The target is the addiction module toxin RelE from the Parcubacteria group.

Target sequence: MKINFLFSEMYDFLFSLDDISVGKINKSIGLLEKYGHTIRYPHTKNISAGIFELRVIGVNNIRIFFIFKNEEAIILHAIIKKTQKLTHKDLDYVISLKNKLY

Starting nanobody, numbered sequentially along the chain: QVQLVESGGGLVQAGGSLRLSCGASGTDISDMPLGWYRQASGKQRELVASIFHGGRIKYADSVKGRFTISRDNAKNTVYLQMNSLKPEDTAVYYCKAASLSSSRIRYYWGQGTQVTVSS

The predicted pose of the binder on its target:
């Protein structure tokens, strides 16, 4: 499955990370590329209708949000989470990015 | 093959100035986040200045007001103007770029250029 990074803020997020965290992100994106729609928990989680998260666990606990559209996985946003639960602010922002694609 | 090559380092007296250059080949850096890092002997590598995608600039607190990062897209080059240099600025300075290609995040580092500030 093709992976598409439409939002430039993702490059800025990635630039600021340590090499170990980026390596783990690349591995997780590689699994999404390989398995596409068949990728399952614990690698992904459905967080709202049509929005999924990749879970990257390590020294940094990273969540990467994406959708499936036109046979592609479109990466919307990424964050470092201190807790397991998303805030309303996090979810609202990701929903706003999804809405720009429709 | 992507290469980043730093130049402009050297020995300078405290209060002096240097301009570092980082020339890129094998890729167009105009859309990439770019930055300068430094590593003093026995210390961890630290961010000095960066230009993010969209043109946002960030400086380490220790260099604000003294250092200026800039980019010349026509020359595929990033610069660090270093003014009012202090002995604690002595370090190897590294250029970094980040790219996303074929669903992969890649970092590119230069080999480093030595800056030595004498008191």
């Amino acid at each position: 499955m093709k992976i598409n990074f439409l939002f430039s803020e993702m490059y800025d997020f990635l630039f600021s990370l340590d090499d170990i965290s980026v390596g783990k992100i690349n591995k997780s994106i590689g699994l999404l590329e390989k398995y596409g729609h068949t990728i399952r928990y614990p690698h992904t989680k459905n967080i709202s209708a049509g929005i999924f998260e990749l879970r990257v666990i390590g020294v940094n606990n990273i969540r990467i949000f994406f959708i499936f559209k036109n046979e592609e996985a479109i990466i919307l946003h990424a964050i470092i989470k201190k807790t397991q639960k998303l805030t309303h602010k996090d979810l609202d922002y990701v929903i706003s990015l999804k809405n720009k694609l429709y | 093959q992507v290469q980043l090559v730093e130049s402009g380092g050297g020995l300078v007296q405290a209060g002096g100035s240097l301009r570092l250059s980082c020339g890129a080949s094998g890729t167009d850096i105009s859309d990439m986040p770019l930055g300068w890092y430094r590593q003093a002997s026995g210390k961890q590598r630290e961010l000095v200045a960066s230009i993010f995608h969209g043109g946002r600039i960030k400086y380490a607190d220790s260099v604000k007001g003294r250092f200026t990062i800039s980019r010349d897209n026509a020359k595929n080059t990033v610069y660090l103007q270093m003014n009012s240099l202090k002995p604690e600025d002595t370090a190897v300075y590294y250029c970094k770029a980040a790219s996303l290609s074929s669903s992969r995040i890649r970092y590119y580092w230069g080999q480093g250029t030595q800056v030595t500030v004498s008191s």

Every structure and binding effect described here is a computational prediction, not a measurement.

The first round tested P33R in the binder's CDR1, and our model suggested that it hindered recognition of the target. Pro33 had rested against the target's Tyr11 and Phe15. With arginine, the complex could not be modelled reliably, so the new contacts were unknown. A long, positively charged side chain may have suited this aromatic patch poorly. The starting design remained the parent sequence.

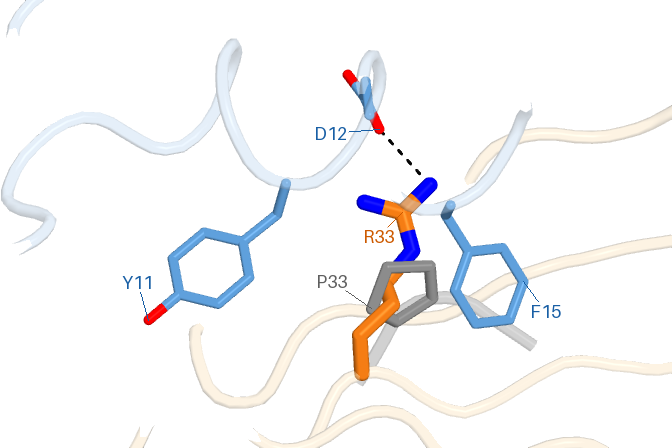
P33R is shown with the old side chain in gray, the new one in orange, and target residues Tyr11, Asp12 and Phe15 in blue. In every panel, a dashed line is a polar contact in that particular model; a bond that most other predictions lack is treated as absent in the text.

Round 2 combined P33V with L100Q and S103Y in CDR3, and the binder was predicted to bind worse. Besides losing its proline, it gave up Leu100, which had touched the target's Phe5 and Tyr11, and Ser103, which had touched Ile3. No trustworthy arrangement emerged, and no single substitution could be blamed. All three were discarded.

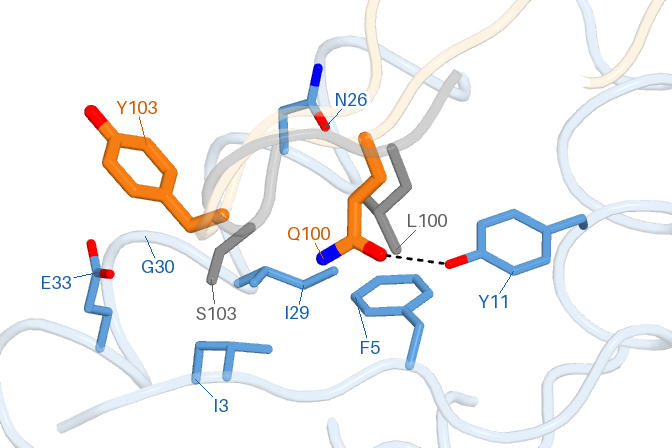
S103Y and L100Q are shown near target residues including Ile3, Phe5, Tyr11 and Glu33.

In round 3, P33K was computed to be an affinity-reducing change. The binder's placement was again uncertain. Lysine shares arginine's length and charge, which strengthened the inference that such side chains were unwelcome beside the target's Tyr11 and Phe15. Proline stayed.

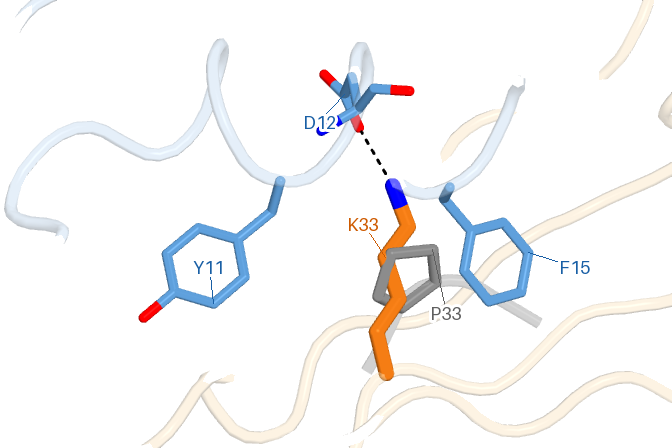
P33K is shown with target residues Tyr11, Asp12 and Phe15.

Given P33E and L100I in round 4, the model expected improved binding. The binder's new Glu33 kept proline's contacts with the target's Tyr11 and Phe15. Ile100 retained Tyr11 and exchanged Phe5 for Leu14 and Phe15, a hydrophobic helical surface well suited to a branched aliphatic side chain. The binder's Lys58 also gained a salt bridge to the target's Asp12, while its His53 and Ser103 lost contact with Ser8 and Ile3, respectively. The two substitutions' contributions could not be separated, and both entered the parent sequence.

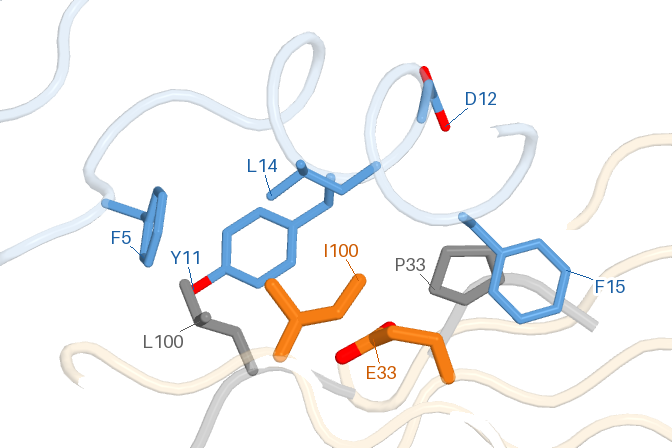
L100I and P33E are shown with target residues Phe5, Tyr11, Asp12, Leu14 and Phe15.

Round 5 introduced G54D in CDR2, which was predicted to leave the binder better able to bind. Glycine had made no lasting contact, and aspartate only grazed the target's Ser8. Elsewhere in the binder, His53 reached the target's Tyr11, Ser102 hydrogen-bonded to the target's Glu33, and Ile100 left Phe15. The benefit may therefore have been indirect, through altered loop positioning. G54D was carried forward.

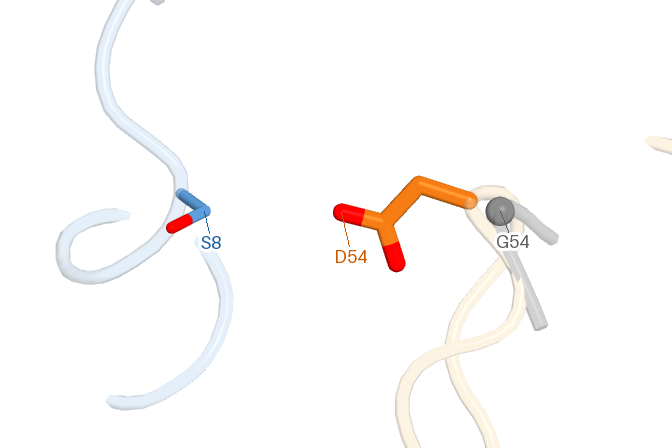
G54D is shown beside target residue Ser8.

For H53I, S103G and I105V in round 6, our model suggested poorer recognition. The binder's Ile53 lost histidine's contact with the target's Tyr11. Gly103 lacked the hydroxyl with which serine had bonded to the target's Glu33, and merely brushed nearby residues. Val105 preserved isoleucine's packing against the target's Leu14 and Val22 and its backbone hydrogen bond to Asn26. The contacts thus cast more suspicion on the first two substitutions, without settling the matter. The parent sequence was kept.

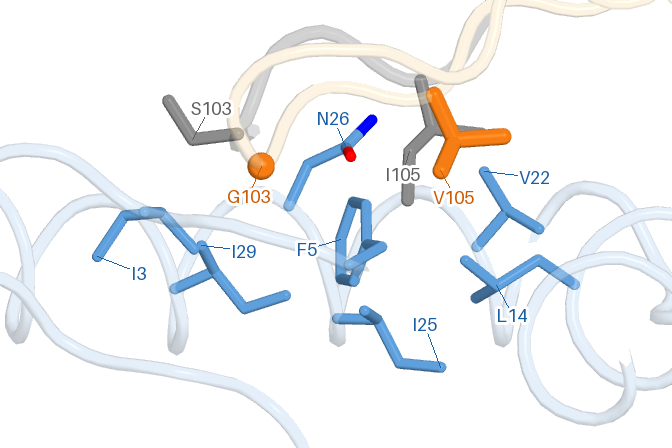
I105V and S103G are shown with target residues including Leu14, Val22, Asn26 and Ile29.

With I57T, S103G and Y107V in round 7, the binder was predicted to bind about as well as before. Its CDR2 position 57 stayed clear of the target, and Gly103 again gave up serine's hydrogen bond. In CDR3, Tyr107 had bonded to the backbone of the target's Leu14 and Leu17 and lain against Leu17, Asp19 and Val22, whereas valine only skimmed the last two. The binder's framework Leu47 gained contact with the target's Phe15. Either the lost hydrogen bonds mattered little or something offset them. None of these substitutions was kept.

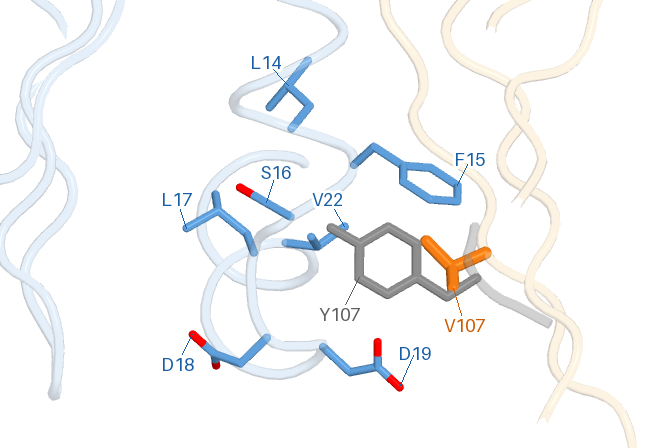
Y107V is shown with target residues including Leu14, Leu17, Asp19 and Val22.

In round 8, A98L in CDR3 was modelled as an affinity-reducing change. Alanine had touched the target's Phe15, and leucine reached Leu14 as well. However, the binder's Tyr107 lost its hydrogen bond to the target's Leu17 backbone, and Ser102 lost its bond to the target's Glu33. Leucine matched the hydrophobic surface, but in this parent sequence its bulk may have crowded its neighbors. It was not adopted.

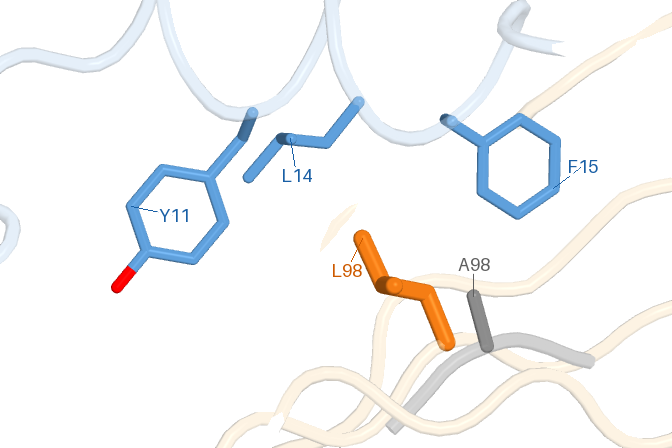
A98L is shown with target residues Tyr11, Leu14 and Phe15.

Given I57T alone in round 9, the model expected essentially unaltered binding. Neither isoleucine nor the more polar threonine engaged the target, which plausibly explained the tolerance. The binder's Tyr107 lost contact with the target's Asp19 at no evident cost. The parent sequence stood.

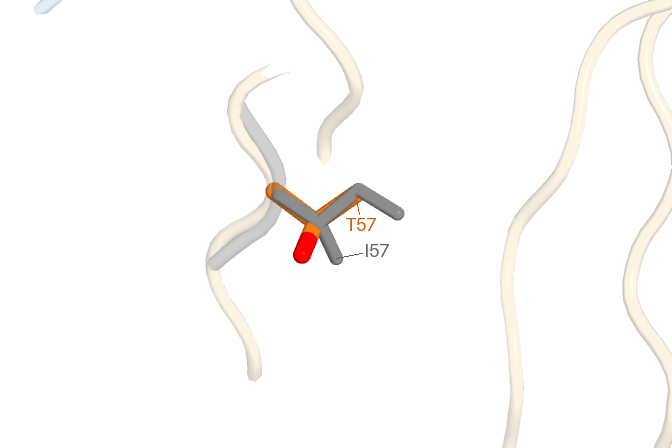
I57T is shown, with no target residue close enough to be drawn.

Round 10 made E33A in the binder, which was predicted to leave it far less able to bind. Glutamate had touched the target's Tyr11 and Phe15, but alanine reached only Phe15. The binder's Ser102 also lost its hydrogen bond. In these surroundings, the shorter side chain may have left a gap beside Tyr11. Glutamate was retained.

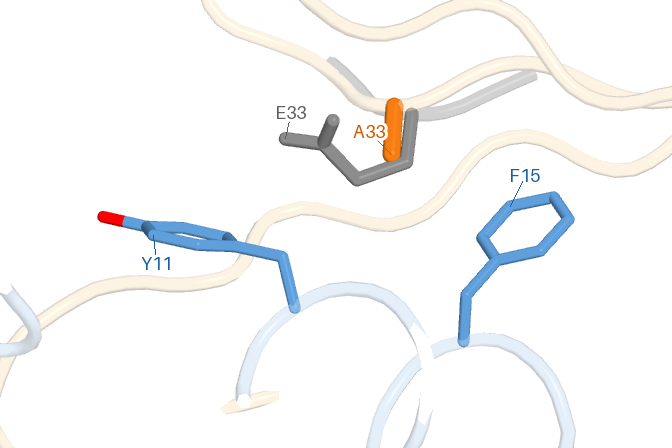
E33A is shown with target residues Tyr11 and Phe15.

Round 11 brought together S50N, I100Y and R104Q, and our model suggested that they greatly hindered recognition. The binder's Asn50, in CDR2, touched the target's Phe15 as serine had, and Tyr100 kept isoleucine's contacts with Tyr11 and Leu14. Gln104 sat more firmly on the target's Asn26 than arginine had. Yet the binder's Glu33 lost Tyr11 and its Phe52 lost Phe15. Larger residues at 50 or 100 might have disturbed this packing, though neither was isolated. The set was dropped.

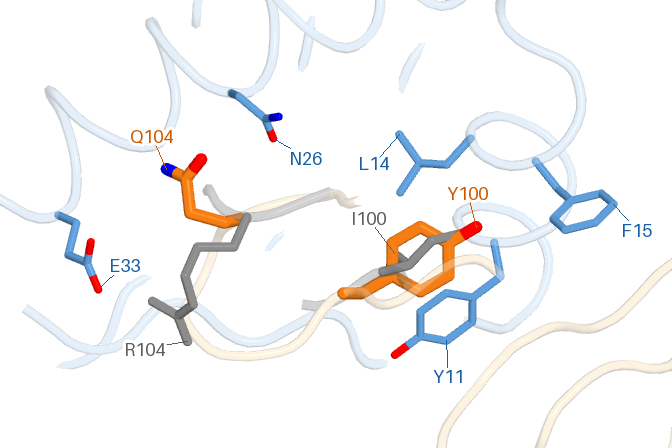
I100Y and R104Q are shown with target residues including Tyr11, Leu14, Phe15 and Asn26.

With A98L and Y107V in round 12, the binder was computed to bind much like the parent sequence. Leu98 again extended to the target's Leu14 as well as Phe15, while Val107 kept only Val22 among tyrosine's partners. Because A98L alone had lowered predicted binding, Y107V appeared to cancel its penalty, perhaps by making room for leucine. The pair was not carried forward.

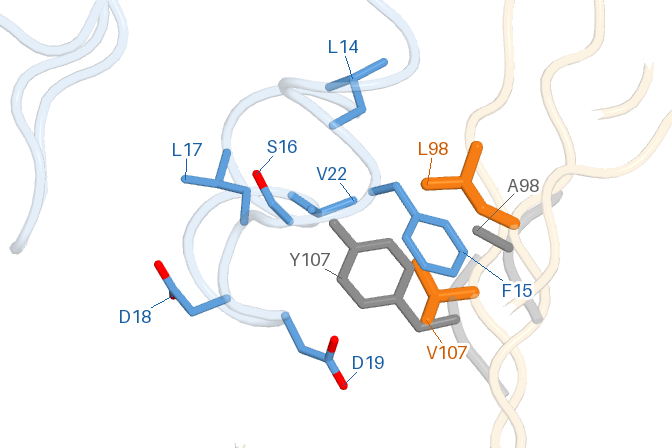
Y107V and A98L are shown with target residues including Leu14, Phe15, Leu17 and Val22.

In round 13, S50Y was predicted to be a strongly affinity-reducing change. Tyrosine kept serine's contact with the target's Phe15 and added a hydrogen bond to Asp12. Meanwhile, the binder's Ser102, Ser103 and Tyr107 lost interactions with the target's Glu33, Ile29 and Leu17, respectively. The ring may have been too large for this site, shifting the interface at a cost the new bond could not repay. Serine stayed.

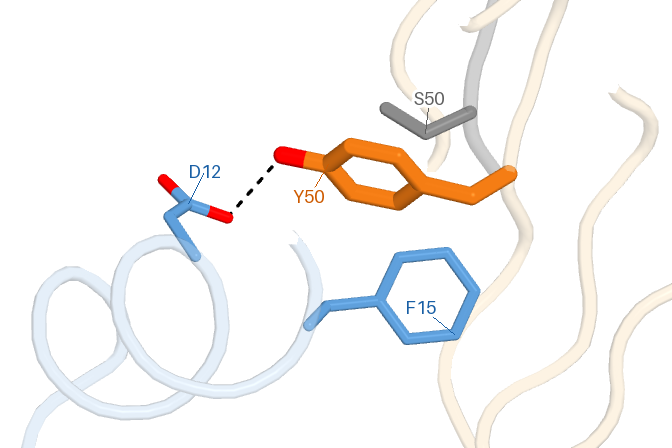
S50Y is shown with target residues Asp12 and Phe15.

Given F52Y, I100F and S103N in round 14, the model expected greatly diminished binding. The binder's Tyr52 kept phenylalanine's packing on the target's Tyr11, Asp12 and Phe15 and added a hydrogen bond to Asp12. Phe100 added Phe15 to isoleucine's partners, and Asn103 bonded to the backbone of the target's Met1 and Ile3 while still bonding to its Glu33. The binder's Tyr107 parted from Leu17, but overall the contacts did not explain so large a decline. The parent sequence was unchanged.

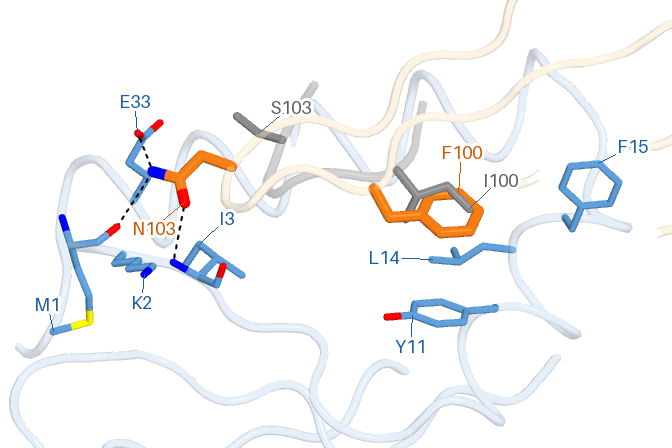
S103N and I100F are shown with target residues including Met1, Ile3, Tyr11, Phe15 and Glu33.

Round 15 paired E33A with S101L in CDR3, leaving the binder far less able to bind in the prediction. Ala33 again missed the target's Tyr11, and Leu101 lost serine's faint contact with Phe5. E33A alone had carried a large predicted penalty, and a leucine that found no hydrophobic partner evidently did not rescue it. Neither was kept.

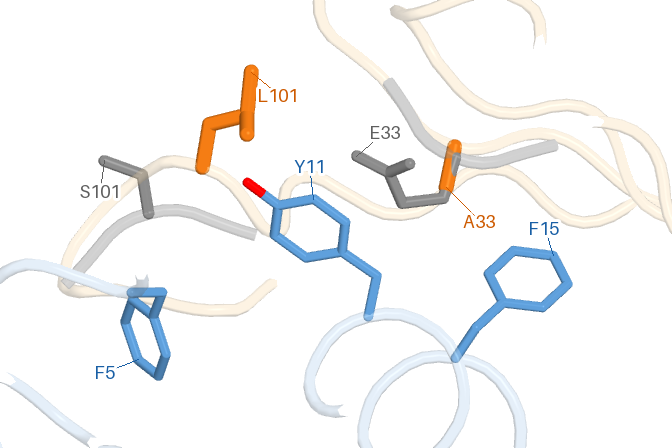
E33A and S101L are shown with target residues Phe5, Tyr11 and Phe15.

Round 16 combined E33A, A98L and Y107V, and our model suggested enhanced recognition. This time the binder's Ala33 touched both of glutamate's partners, the target's Tyr11 and Phe15. Leu98 spanned Tyr11, Leu14 and Phe15, while Val107 gave up tyrosine's hydrogen bonds and only brushed Asp19 and Val22. The binder's Asp54 gained a hydrogen bond to the target's Ser8, and its Ile100 regained Phe5.

Only E33A distinguished this variant from that of round 12, so a substitution predicted to be very costly alone helped in this setting. Plausibly, the small residues at 33 and 107 made space for Leu98, which filled the gap beside Tyr11. This variant became the parent sequence.

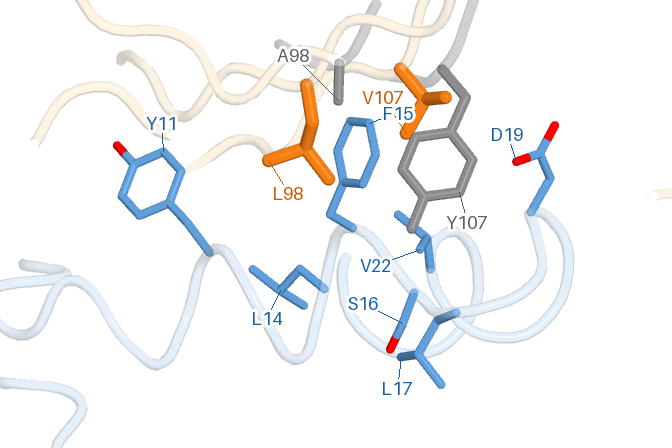
Y107V and A98L are shown with target residues including Tyr11, Leu14, Phe15 and Val22.

With S103G and I105V in round 17, the binder was predicted to bind about the same. Gly103 lost serine's hydrogen bonds to the target's Ile3 backbone and Glu33. Val105 lost isoleucine's packing on Phe5 and Asn26 but kept Leu14, Val22 and the backbone bond to Asn26. A new salt bridge from the binder's Arg104 to the target's Glu33 may have compensated. This tolerance pointed toward H53I as the problem in round 6, although the parent sequences differed. Neither substitution was adopted.

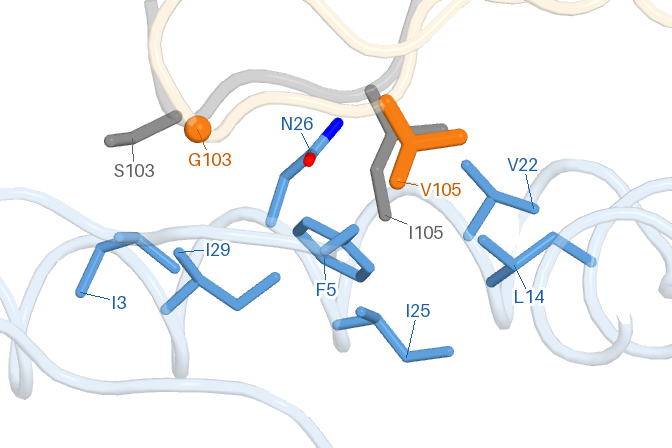
I105V and S103G are shown with target residues including Ile3, Phe5, Leu14, Val22 and Asn26.

The best design was that of round 16, carrying P33A, G54D, A98L, L100I and Y107V. It was predicted to bind far better than the starting nanobody, with a confidently modelled interface.

Final sequence: QVQLVESGGGLVQAGGSLRLSCGASGTDISDMALGWYRQASGKQRELVASIFHDGRIKYADSVKGRFTISRDNAKNTVYLQMNSLKPEDTAVYYCKALSISSSRIRVYWGQGTQVTVSS

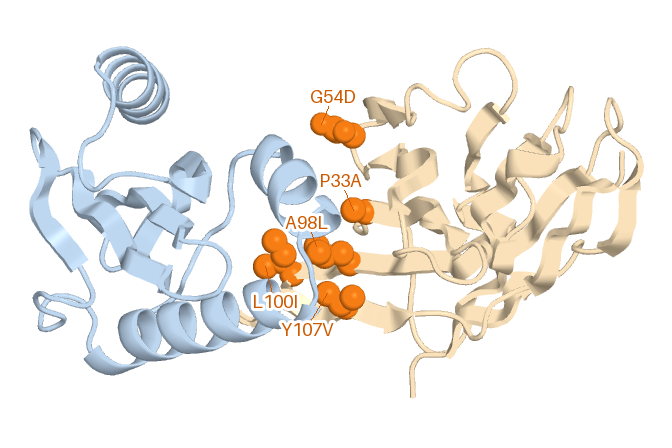
The final complex is shown with the target in pale blue, the binder in pale orange, and side chains that differ from the start as orange spheres.

Overall, the predictions favored close, largely hydrophobic packing around the target's helical Tyr11, Leu14 and Phe15. The binder supplied this through Ala33, Phe52, His53, Leu98 and Ile100, supported by framework Tyr37 and Leu47 and a small Ser50. An aliphatic side chain at 105, isoleucine or valine, covered the target's Leu14 and Val22. Polar groups completed the site: the binder's Arg56 and Lys58 paired with the target's Asp12, Asp54 bonded to Ser8, and Lys96 bonded to the backbone of Phe15 and Leu17. Binder positions 57 and 103 appeared more forgiving.

The predictions disfavored long, positively charged residues at binder position 33 and a bulky ring at 50. Aromatic residues at 100 were also suspect, though they were tested only in combinations. Above all, the predictions favored matching side-chain sizes across positions 33, 98 and 107: alanine, leucine and valine helped together, whereas introducing the alanine or the leucine alone was best avoided.